Designing a nanobody against a plastocyanin-like protein

The target is a plastocyanin-like domain-containing protein from Janthinobacterium.

Target sequence: MALAIAQRKIADKPLTVRIKQHDTITLDWTTDEIVNIHLHGYDQLLTVKPGETNAMRINAAVQGRFPVSAHGYGAQAEGKGKQHKHHRETPLMYLEVLPR

Starting nanobody, numbered sequentially: QVQLVETGGGLVQPGGSLKLSCAASGSIGSFAVVGWYRQAPGKQRELVATMNSRGYTYSEDSVKGRFTISRDNAKNTVYLQMNSLKPEDTAVYYCNARGYGGTGEQYWGQGTQVTVSS

Backbone model:
């Protein structure tokens, strides 16, 4: 599934991707600026570089609704200086794993 | 349909400079990301530098501080200023433009050869 981050959001609104427990899914990320993303619940961390497609592969063993959040953009994502201390990050999307 | 045409490649000595140009047949301001890639003989194509529609740039560590991406929206042209060239910079350089969204259009130029040799 292709997911494009532009201007620090996806498709101008939060997106929910729904799958069933024990499904396998690949999220193919692109971006317009370098960004570090985190899928909560599955502890998947990914750096997405502009001009590349970076794959996030999930085996959905656990039911629930899990945010995907950005932990830094630009210089913060490149590891320059102190990590940005925003505690109120809006999720880019949610992965929802439903009962089979 | 958008066409991209690269120019400015050539033979240069180590330590030299070149400026590549990428002329677009459409508005470059309509793309989410414009960028430069390179492919050396026997290697996979690799990212060099990008610029998004707001002017944010990214460059790979191997070229950071030596190469600068820029653009002129009035001329629909993207540039790559390459300084302090090394033999390992020898490659075909490709211009790329990507649209918005997960189904965004992607366009490639035909490439321009850069050879860094004494």
């Amino acid at each position: 599934m292709a997911l494009a981050i532009a201007q620090r959001k996806i498709a101008d609104k939060p997106l929910t991707v729904r799958i069933k427990q024990h499904d396998t899914i690949t999220l193919d990320w692109t971006t317009d600026e370098i960004v570090n993303i985190h899928l909560h619940g599955y502890d998947q961390l990914l750096t997405v570089k502009p001009g590349e497609t970076n794959a996030m592969r999930i085996n959905a063993a656990v039911q629930g609704r899990f945010p995907v959040s950005a932990h830094g953009y630009g210089a913060q994502a490149e590891g320059k200086g102190k990590q940005h201390k925003h505690h109120r990050e809006t999720p880019l999307m949610y992965l929802e794993v439903l009962p089979r | 349909q958008v066409q991209l045409v690269e120019t400015g490649g050539g033979l240069v000595q180590p330590g030299g400079s070149l400026k590549l140009s990428c002329a677009a047949s459409g508005s470059i301001g309509s793309f989410a990301v414009v960028g430069w890639y390179r492919q050396a003989p026997g290697k996979q194509r690799e990212l060099v530098a990008t610029m998004n529609s707001r002017g944010y740039t990214y460059s790979e560590d191997s070229v950071k501080g030596r190469f600068t991406i820029s653009r002129d929206n009035a001329k629909n042209t993207v540039y790559l200023q390459m300084n302090s060239l090394k033999p390992e910079d020898t490659a075909v350089y490709y211009c790329n433009a990507r649209g918005y969204g997960g189904t965004g259009e992607q366009y490639w130029g035909q490439g321009t050869q850069v050879t860094v040799s004494s």

All structures here are computed, and the binding outcomes are judged from those models rather than measured.

Q: The binder's Val33 in CDR1 rests against target Asp32, and Tyr56 in CDR2 grazes target Glu33. Do Val33Leu and Tyr56Arg together make the association less stable?

A: No, it is predicted to become more stable, and this variant becomes the parent sequence. Leu33 also reaches target Pro50, while Arg56 sits near the like-charged target Arg8. Added nonpolar packing may explain the gain, though neither replacement is tested alone.

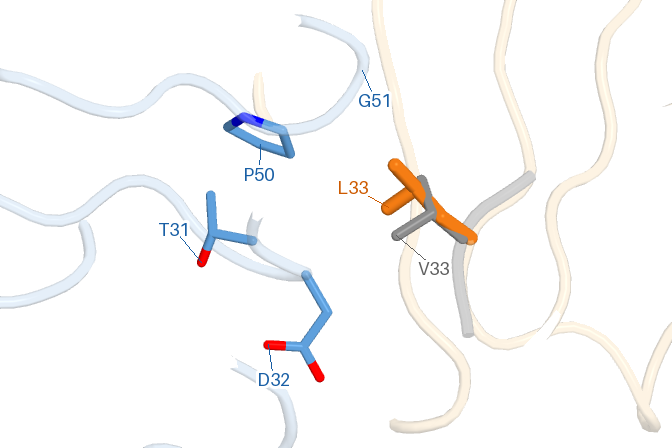
Val33Leu near target Asp32 and Pro50, with the old side chain gray, the new one orange and target residues blue. Only one of the repeated predictions is pictured each time, with dashes for its possible hydrogen bonds; the text follows the consensus of the predictions, so the two can differ.

Q: Arg54 in CDR2 also lies near target Arg8. Is Arg54Tyr neutral for binding?

A: Yes, in the prediction, so the parent sequence stays. Tyr54 meets target Gln7 and hydrogen-bonds to target Glu33, without evident benefit.

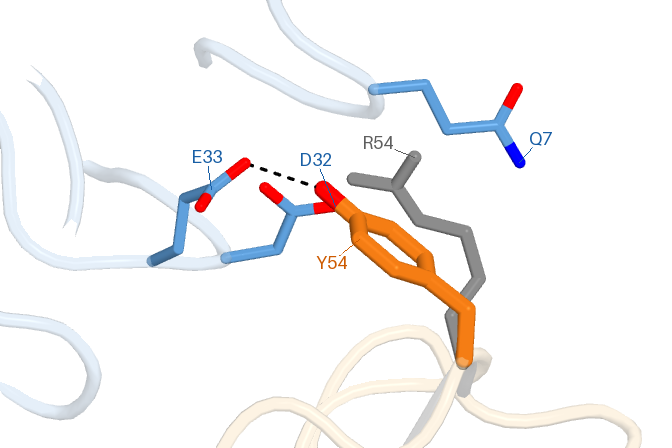
Arg54Tyr beside target Gln7 and Glu33.

Q: Thr50 in CDR2 sits against target Pro50, and Gly101 in CDR3 brushes target Ala4. What would you expect Thr50Phe with Gly101Trp to do to binding strength?

A: Probably weaken it greatly, and the modelling yields no reliable complex. Either bulky ring could crowd the interface.

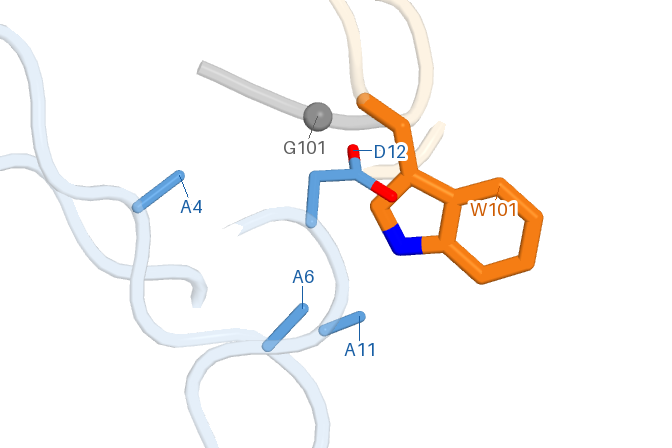
Gly101Trp overlaid on the earlier pose, near target Ala4 and Ala6.

Q: Tyr58 in CDR2 lies against target Ile34, Lys49, Pro50 and Glu78. Is the Tyr58Trp variant predicted to be the better binder?

A: No, it is predicted to be far worse, with no convincing placement on the target. Being aromatic is apparently insufficient, and the larger ring may fit poorly.

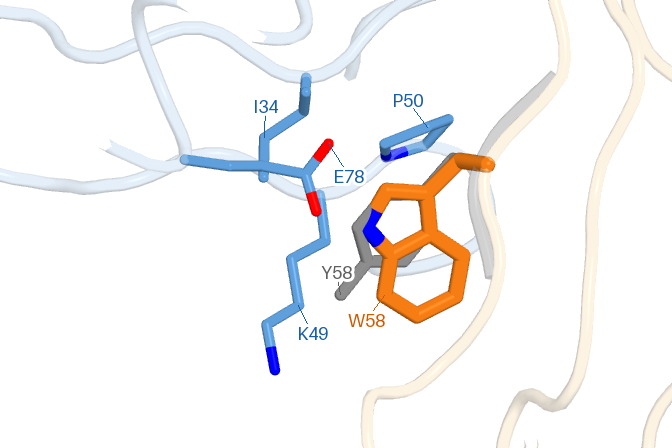
Tyr58Trp overlaid on the earlier pose, among target Ile34, Lys49, Pro50 and Glu78.

Q: Does Arg54Ser, which removes the binder's charge near target Arg8, make the association less stable?

A: No, predicted stability is about the same, and Arg54 stays. Serine makes no lasting contact, suggesting that this position contributes little.

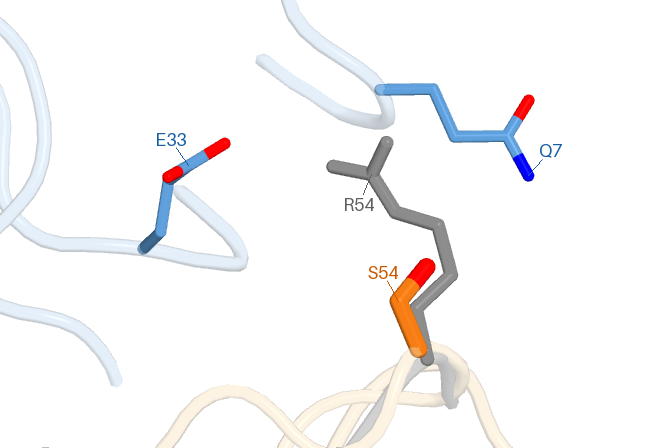
Arg54Ser near target Gln7 and Glu33.

Q: The binder's Gly101 only skims target Ala4. Is Gly101Ser a neutral change?

A: Yes, it is predicted to be neutral and is not adopted. Serine skims the same residue, so there seems to be room for a small side chain.

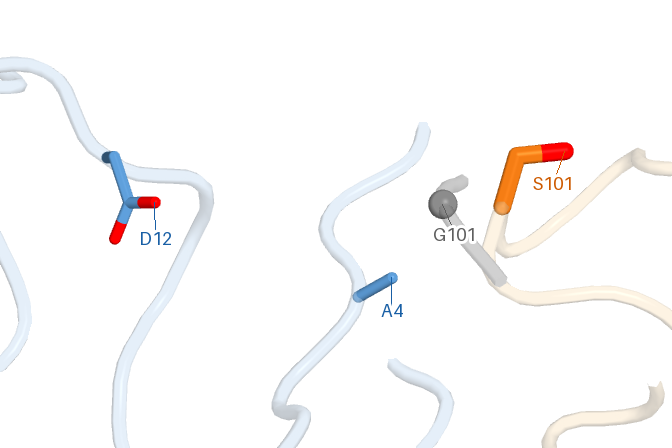
Gly101Ser near target Ala4 and Asp12.

Q: Ala32 in CDR1 scarcely reaches target Asp32. What would you expect Ala32Met to do to binding strength?

A: Probably strengthen it, according to the model, and this becomes the parent sequence. Methionine settles against target Asp32, its long, flexible side chain plausibly filling space that alanine leaves empty.

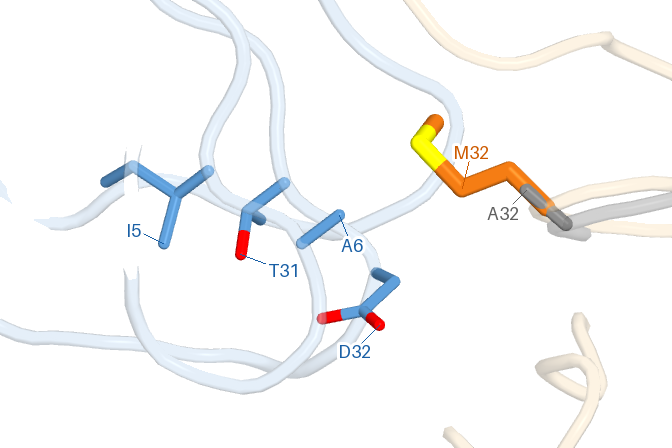
Ala32Met beside target Ala6, Thr31 and Asp32.

Q: The binder's Tyr58 covers target Ile34, Lys49, Pro50 and Glu78. Is the Tyr58Asp variant predicted to bind better?

A: No, far worse. Aspartate just grazes target Pro50, and the salt bridge from binder Glu60 to target Lys49 disappears, as does Met32's packing on target Asp32. A short, charged group probably cannot replace the ring's broad surface.

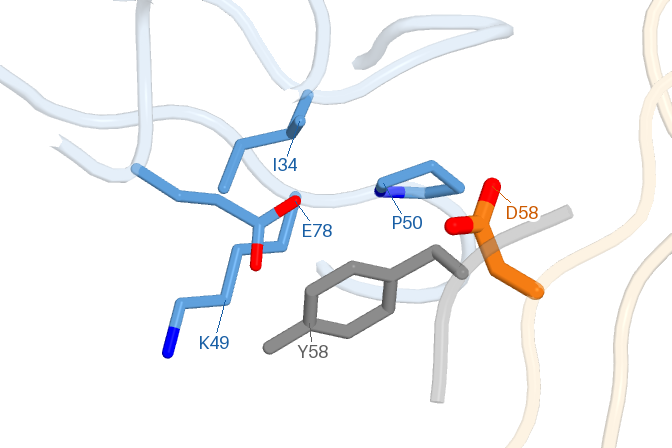
Tyr58Asp among target Ile34, Lys49, Pro50 and Glu78.

Q: Does Thr50Gly, which removes the binder side chain resting on target Pro50, make the association less stable?

A: Yes, the prediction is much less stable. Glycine holds no contact, and binder Tyr37 and Asn52 lose their hydrogen bonds to the backbone of target Gly51 and Asp32, respectively. Despite new contacts elsewhere, threonine seems necessary to seat this face.

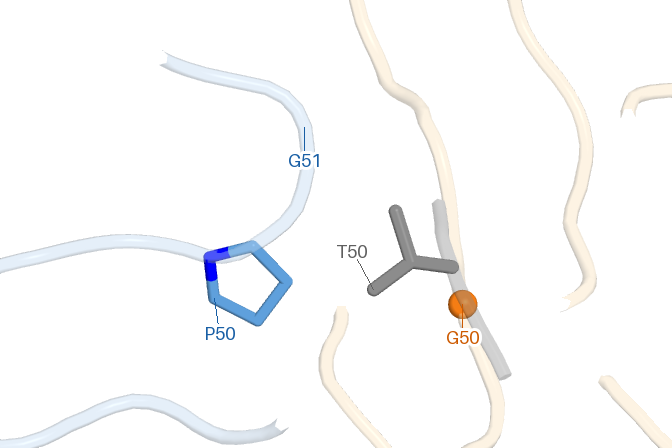
Thr50Gly beside target Pro50 and Gly51.

Q: In CDR3, Gly101 brushes target Ala4, and Gly102 brushes target Ala2, Ala4 and Thr30. Is Gly101Ala with Gly102Asn neutral for binding?

A: Yes, the computed result is about the same, and both glycines stay. Neither new residue keeps a steady contact, so both appear peripheral. Binder Arg56 gains a salt bridge to target Glu33 without a net benefit.

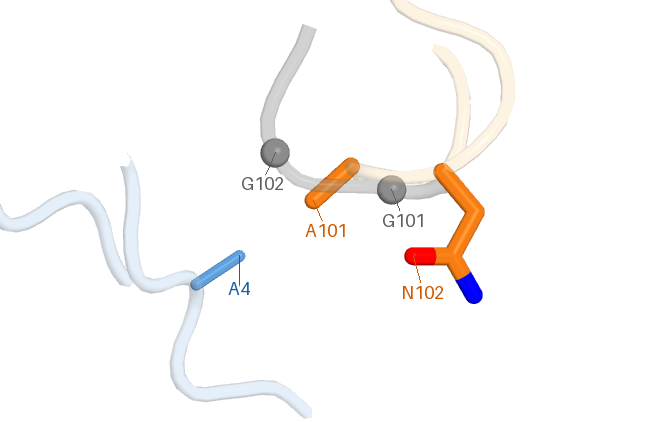
Gly101Ala and Gly102Asn near target Ala4, with the old binder overlaid on the new pose.

Q: Thr103 in CDR3 lightly touches target Ala2. What would you expect Thr103Asn to do to binding strength?

A: Probably strengthen it, the model says, and this variant becomes the parent sequence. Asparagine touches Ala2 just as lightly, and binder Leu47 leaves target Glu52. The contacts do not explain the gain.

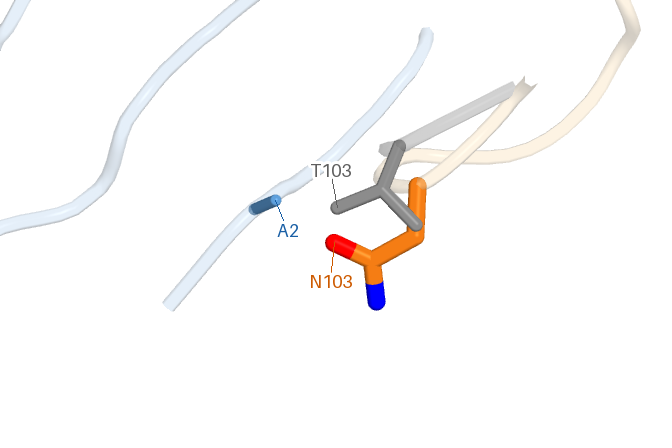
Thr103Asn near target Ala2.

Q: The binder's new Asn103 sits at the edge of target Ala2. Is the Asn103Ser variant predicted to be the better binder?

A: No, it is predicted to be worse. Serine still grazes Ala2, but binder Met32 loses the packing it now has against target Ala6. The effect may be indirect, through loop shape.

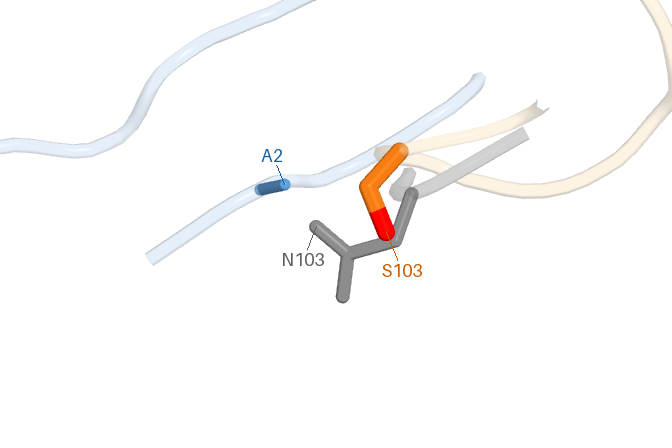
Asn103Ser near target Ala2.

Q: The binder's Leu33 spans target Asp32 and Pro50. Does Leu33Lys make the association less stable?

A: Yes, it is predicted to be far less stable, and no trustworthy pose emerges. Lysine might in principle pair with the aspartate, but burying a charge beside proline probably costs more than it returns.

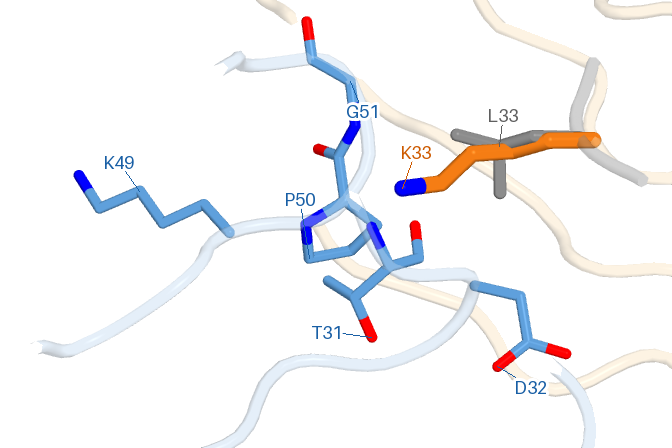
Leu33Lys overlaid on the earlier pose, near target Asp32, Lys49 and Pro50.

Q: The binder's Thr50 meets target Pro50, and Arg54 now leans on target Gln7. Is Thr50Trp with Arg54Leu neutral for binding?

A: No, it is predicted to be very detrimental, with no dependable complex. Since position 54 tolerates other replacements, crowding by tryptophan is the likelier cause, though it is not isolated.

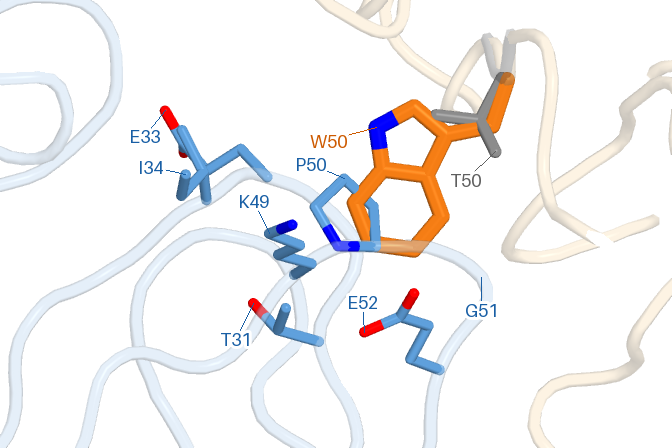
Thr50Trp overlaid on the earlier pose, near target Ile34, Pro50 and Gly51.

Q: With binder Arg54 against target Gln7, what would you expect Arg54Gln to do to binding strength?

A: Probably nothing, by the prediction, so arginine stays. Glutamine makes only glancing contact with Gln7, which again suggests a permissive position.

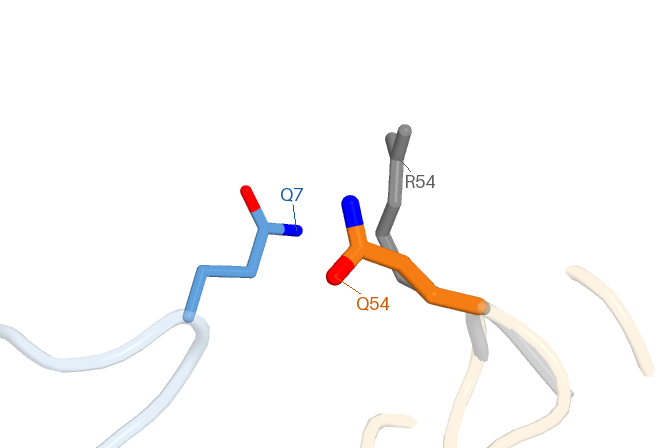
Arg54Gln beside target Gln7.

Q: The binder's Tyr58 contacts target Ile34, Lys49, Pro50 and Glu78, while Gly102 skims target Ala2, Leu3 and Ala4. Is the variant with Tyr58Val and Gly102Ser predicted to bind better?

A: No, far worse. Valine retains only Pro50, and serine grazes Ala2. The salt bridges from binder Glu60 and Lys64 to target Lys49 and Glu78 both break. Losing the ring is the likely cause, although serine may contribute.

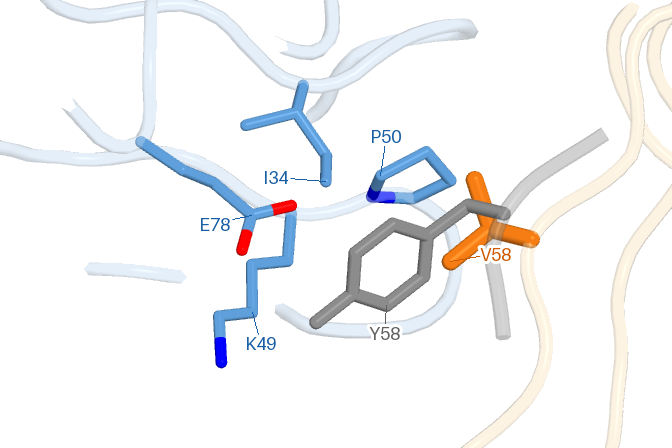
Tyr58Val among target Ile34, Lys49, Pro50 and Glu78.

Q: Does Tyr58Pro, replacing the binder's ring against target Ile34, Lys49, Pro50 and Glu78, make the association less stable?

A: Yes, much less stable in the prediction, which finds no credible pose. Proline lacks tyrosine's reach and a backbone NH, so it may disturb both packing and local structure.

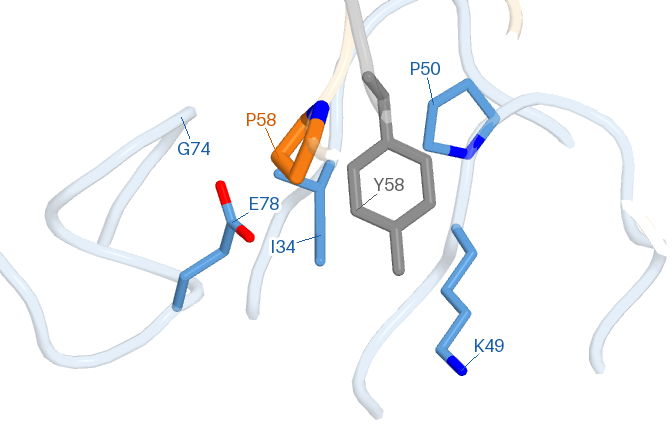
Tyr58Pro overlaid on the earlier pose, near target Ile34, Lys49, Pro50 and Glu78.

Q: The binder's Tyr58 occupies that same patch, and Gly102 brushes target Ala2, Leu3 and Ala4. Is Tyr58Trp with Gly102Met neutral for binding?

A: No, the predicted loss is large. Tryptophan reaches Ile34, Lys49 and Pro50 but misses Glu78. Met102 rests on Ala2, while binder Met32 leaves target Ala6. Tyr58Trp also fares badly alone, so it probably accounts for much of the loss.

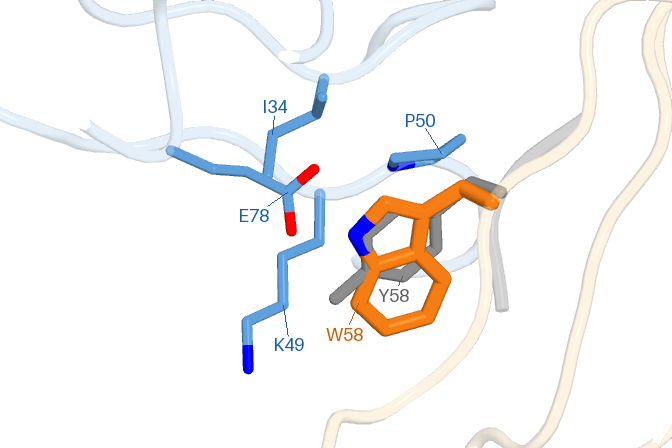
Tyr58Trp among target Ile34, Lys49, Pro50 and Glu78.

Q: The binder's Met32 lies against target Ala6 and Asp32, and Asn103 grazes target Ala2. What would you expect Met32Phe with Asn103Ile to do to binding strength?

A: Probably weaken it, according to the model. Phenylalanine adds target Thr31 to its contacts and isoleucine presses on Ala2, so more contact need not mean a better fit. The contacts do not reveal which replacement is responsible.

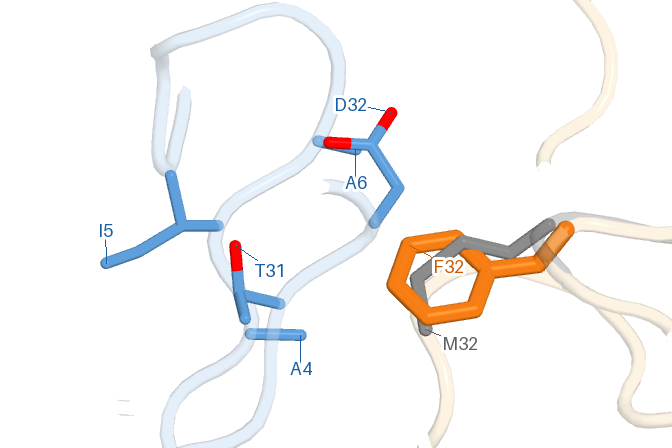
Met32Phe near target Ala6, Thr31 and Asp32.

The best design carries Ala32Met, Val33Leu, Tyr56Arg and Thr103Asn. It is predicted to bind far better than the starting nanobody, with moderate confidence in its modelled interface.

Final sequence: QVQLVETGGGLVQPGGSLKLSCAASGSIGSFMLVGWYRQAPGKQRELVATMNSRGRTYSEDSVKGRFTISRDNAKNTVYLQMNSLKPEDTAVYYCNARGYGGNGEQYWGQGTQVTVSS

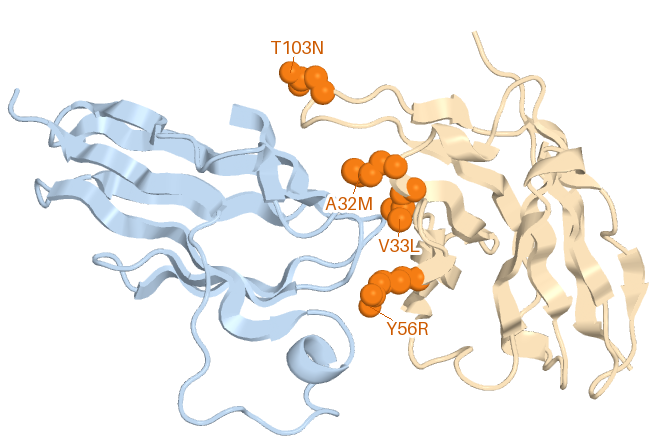
The final complex, with the target pale blue, the binder pale orange and side chains that differ from the start as orange spheres.

The predictions favor a binder fitted closely around target Pro50 and Asp32. On the binder, they favor tyrosine at 58, modestly sized threonine at 50, nonpolar leucine at 33 and flexible methionine at 32. Supporting these are hydrogen bonds from Tyr37 and Asn52 to the target backbone, and salt bridges from Glu60 and Lys64 to target Lys49 and Glu78. Asparagine is preferred at 103, for unclear reasons, while 54 accepts varied side chains and 101 accepts small ones.

The predictions argue against replacing Tyr58, putting lysine at 33 or stripping position 50 to glycine. Large aromatics at 50 also look risky, though they appear only alongside other replacements.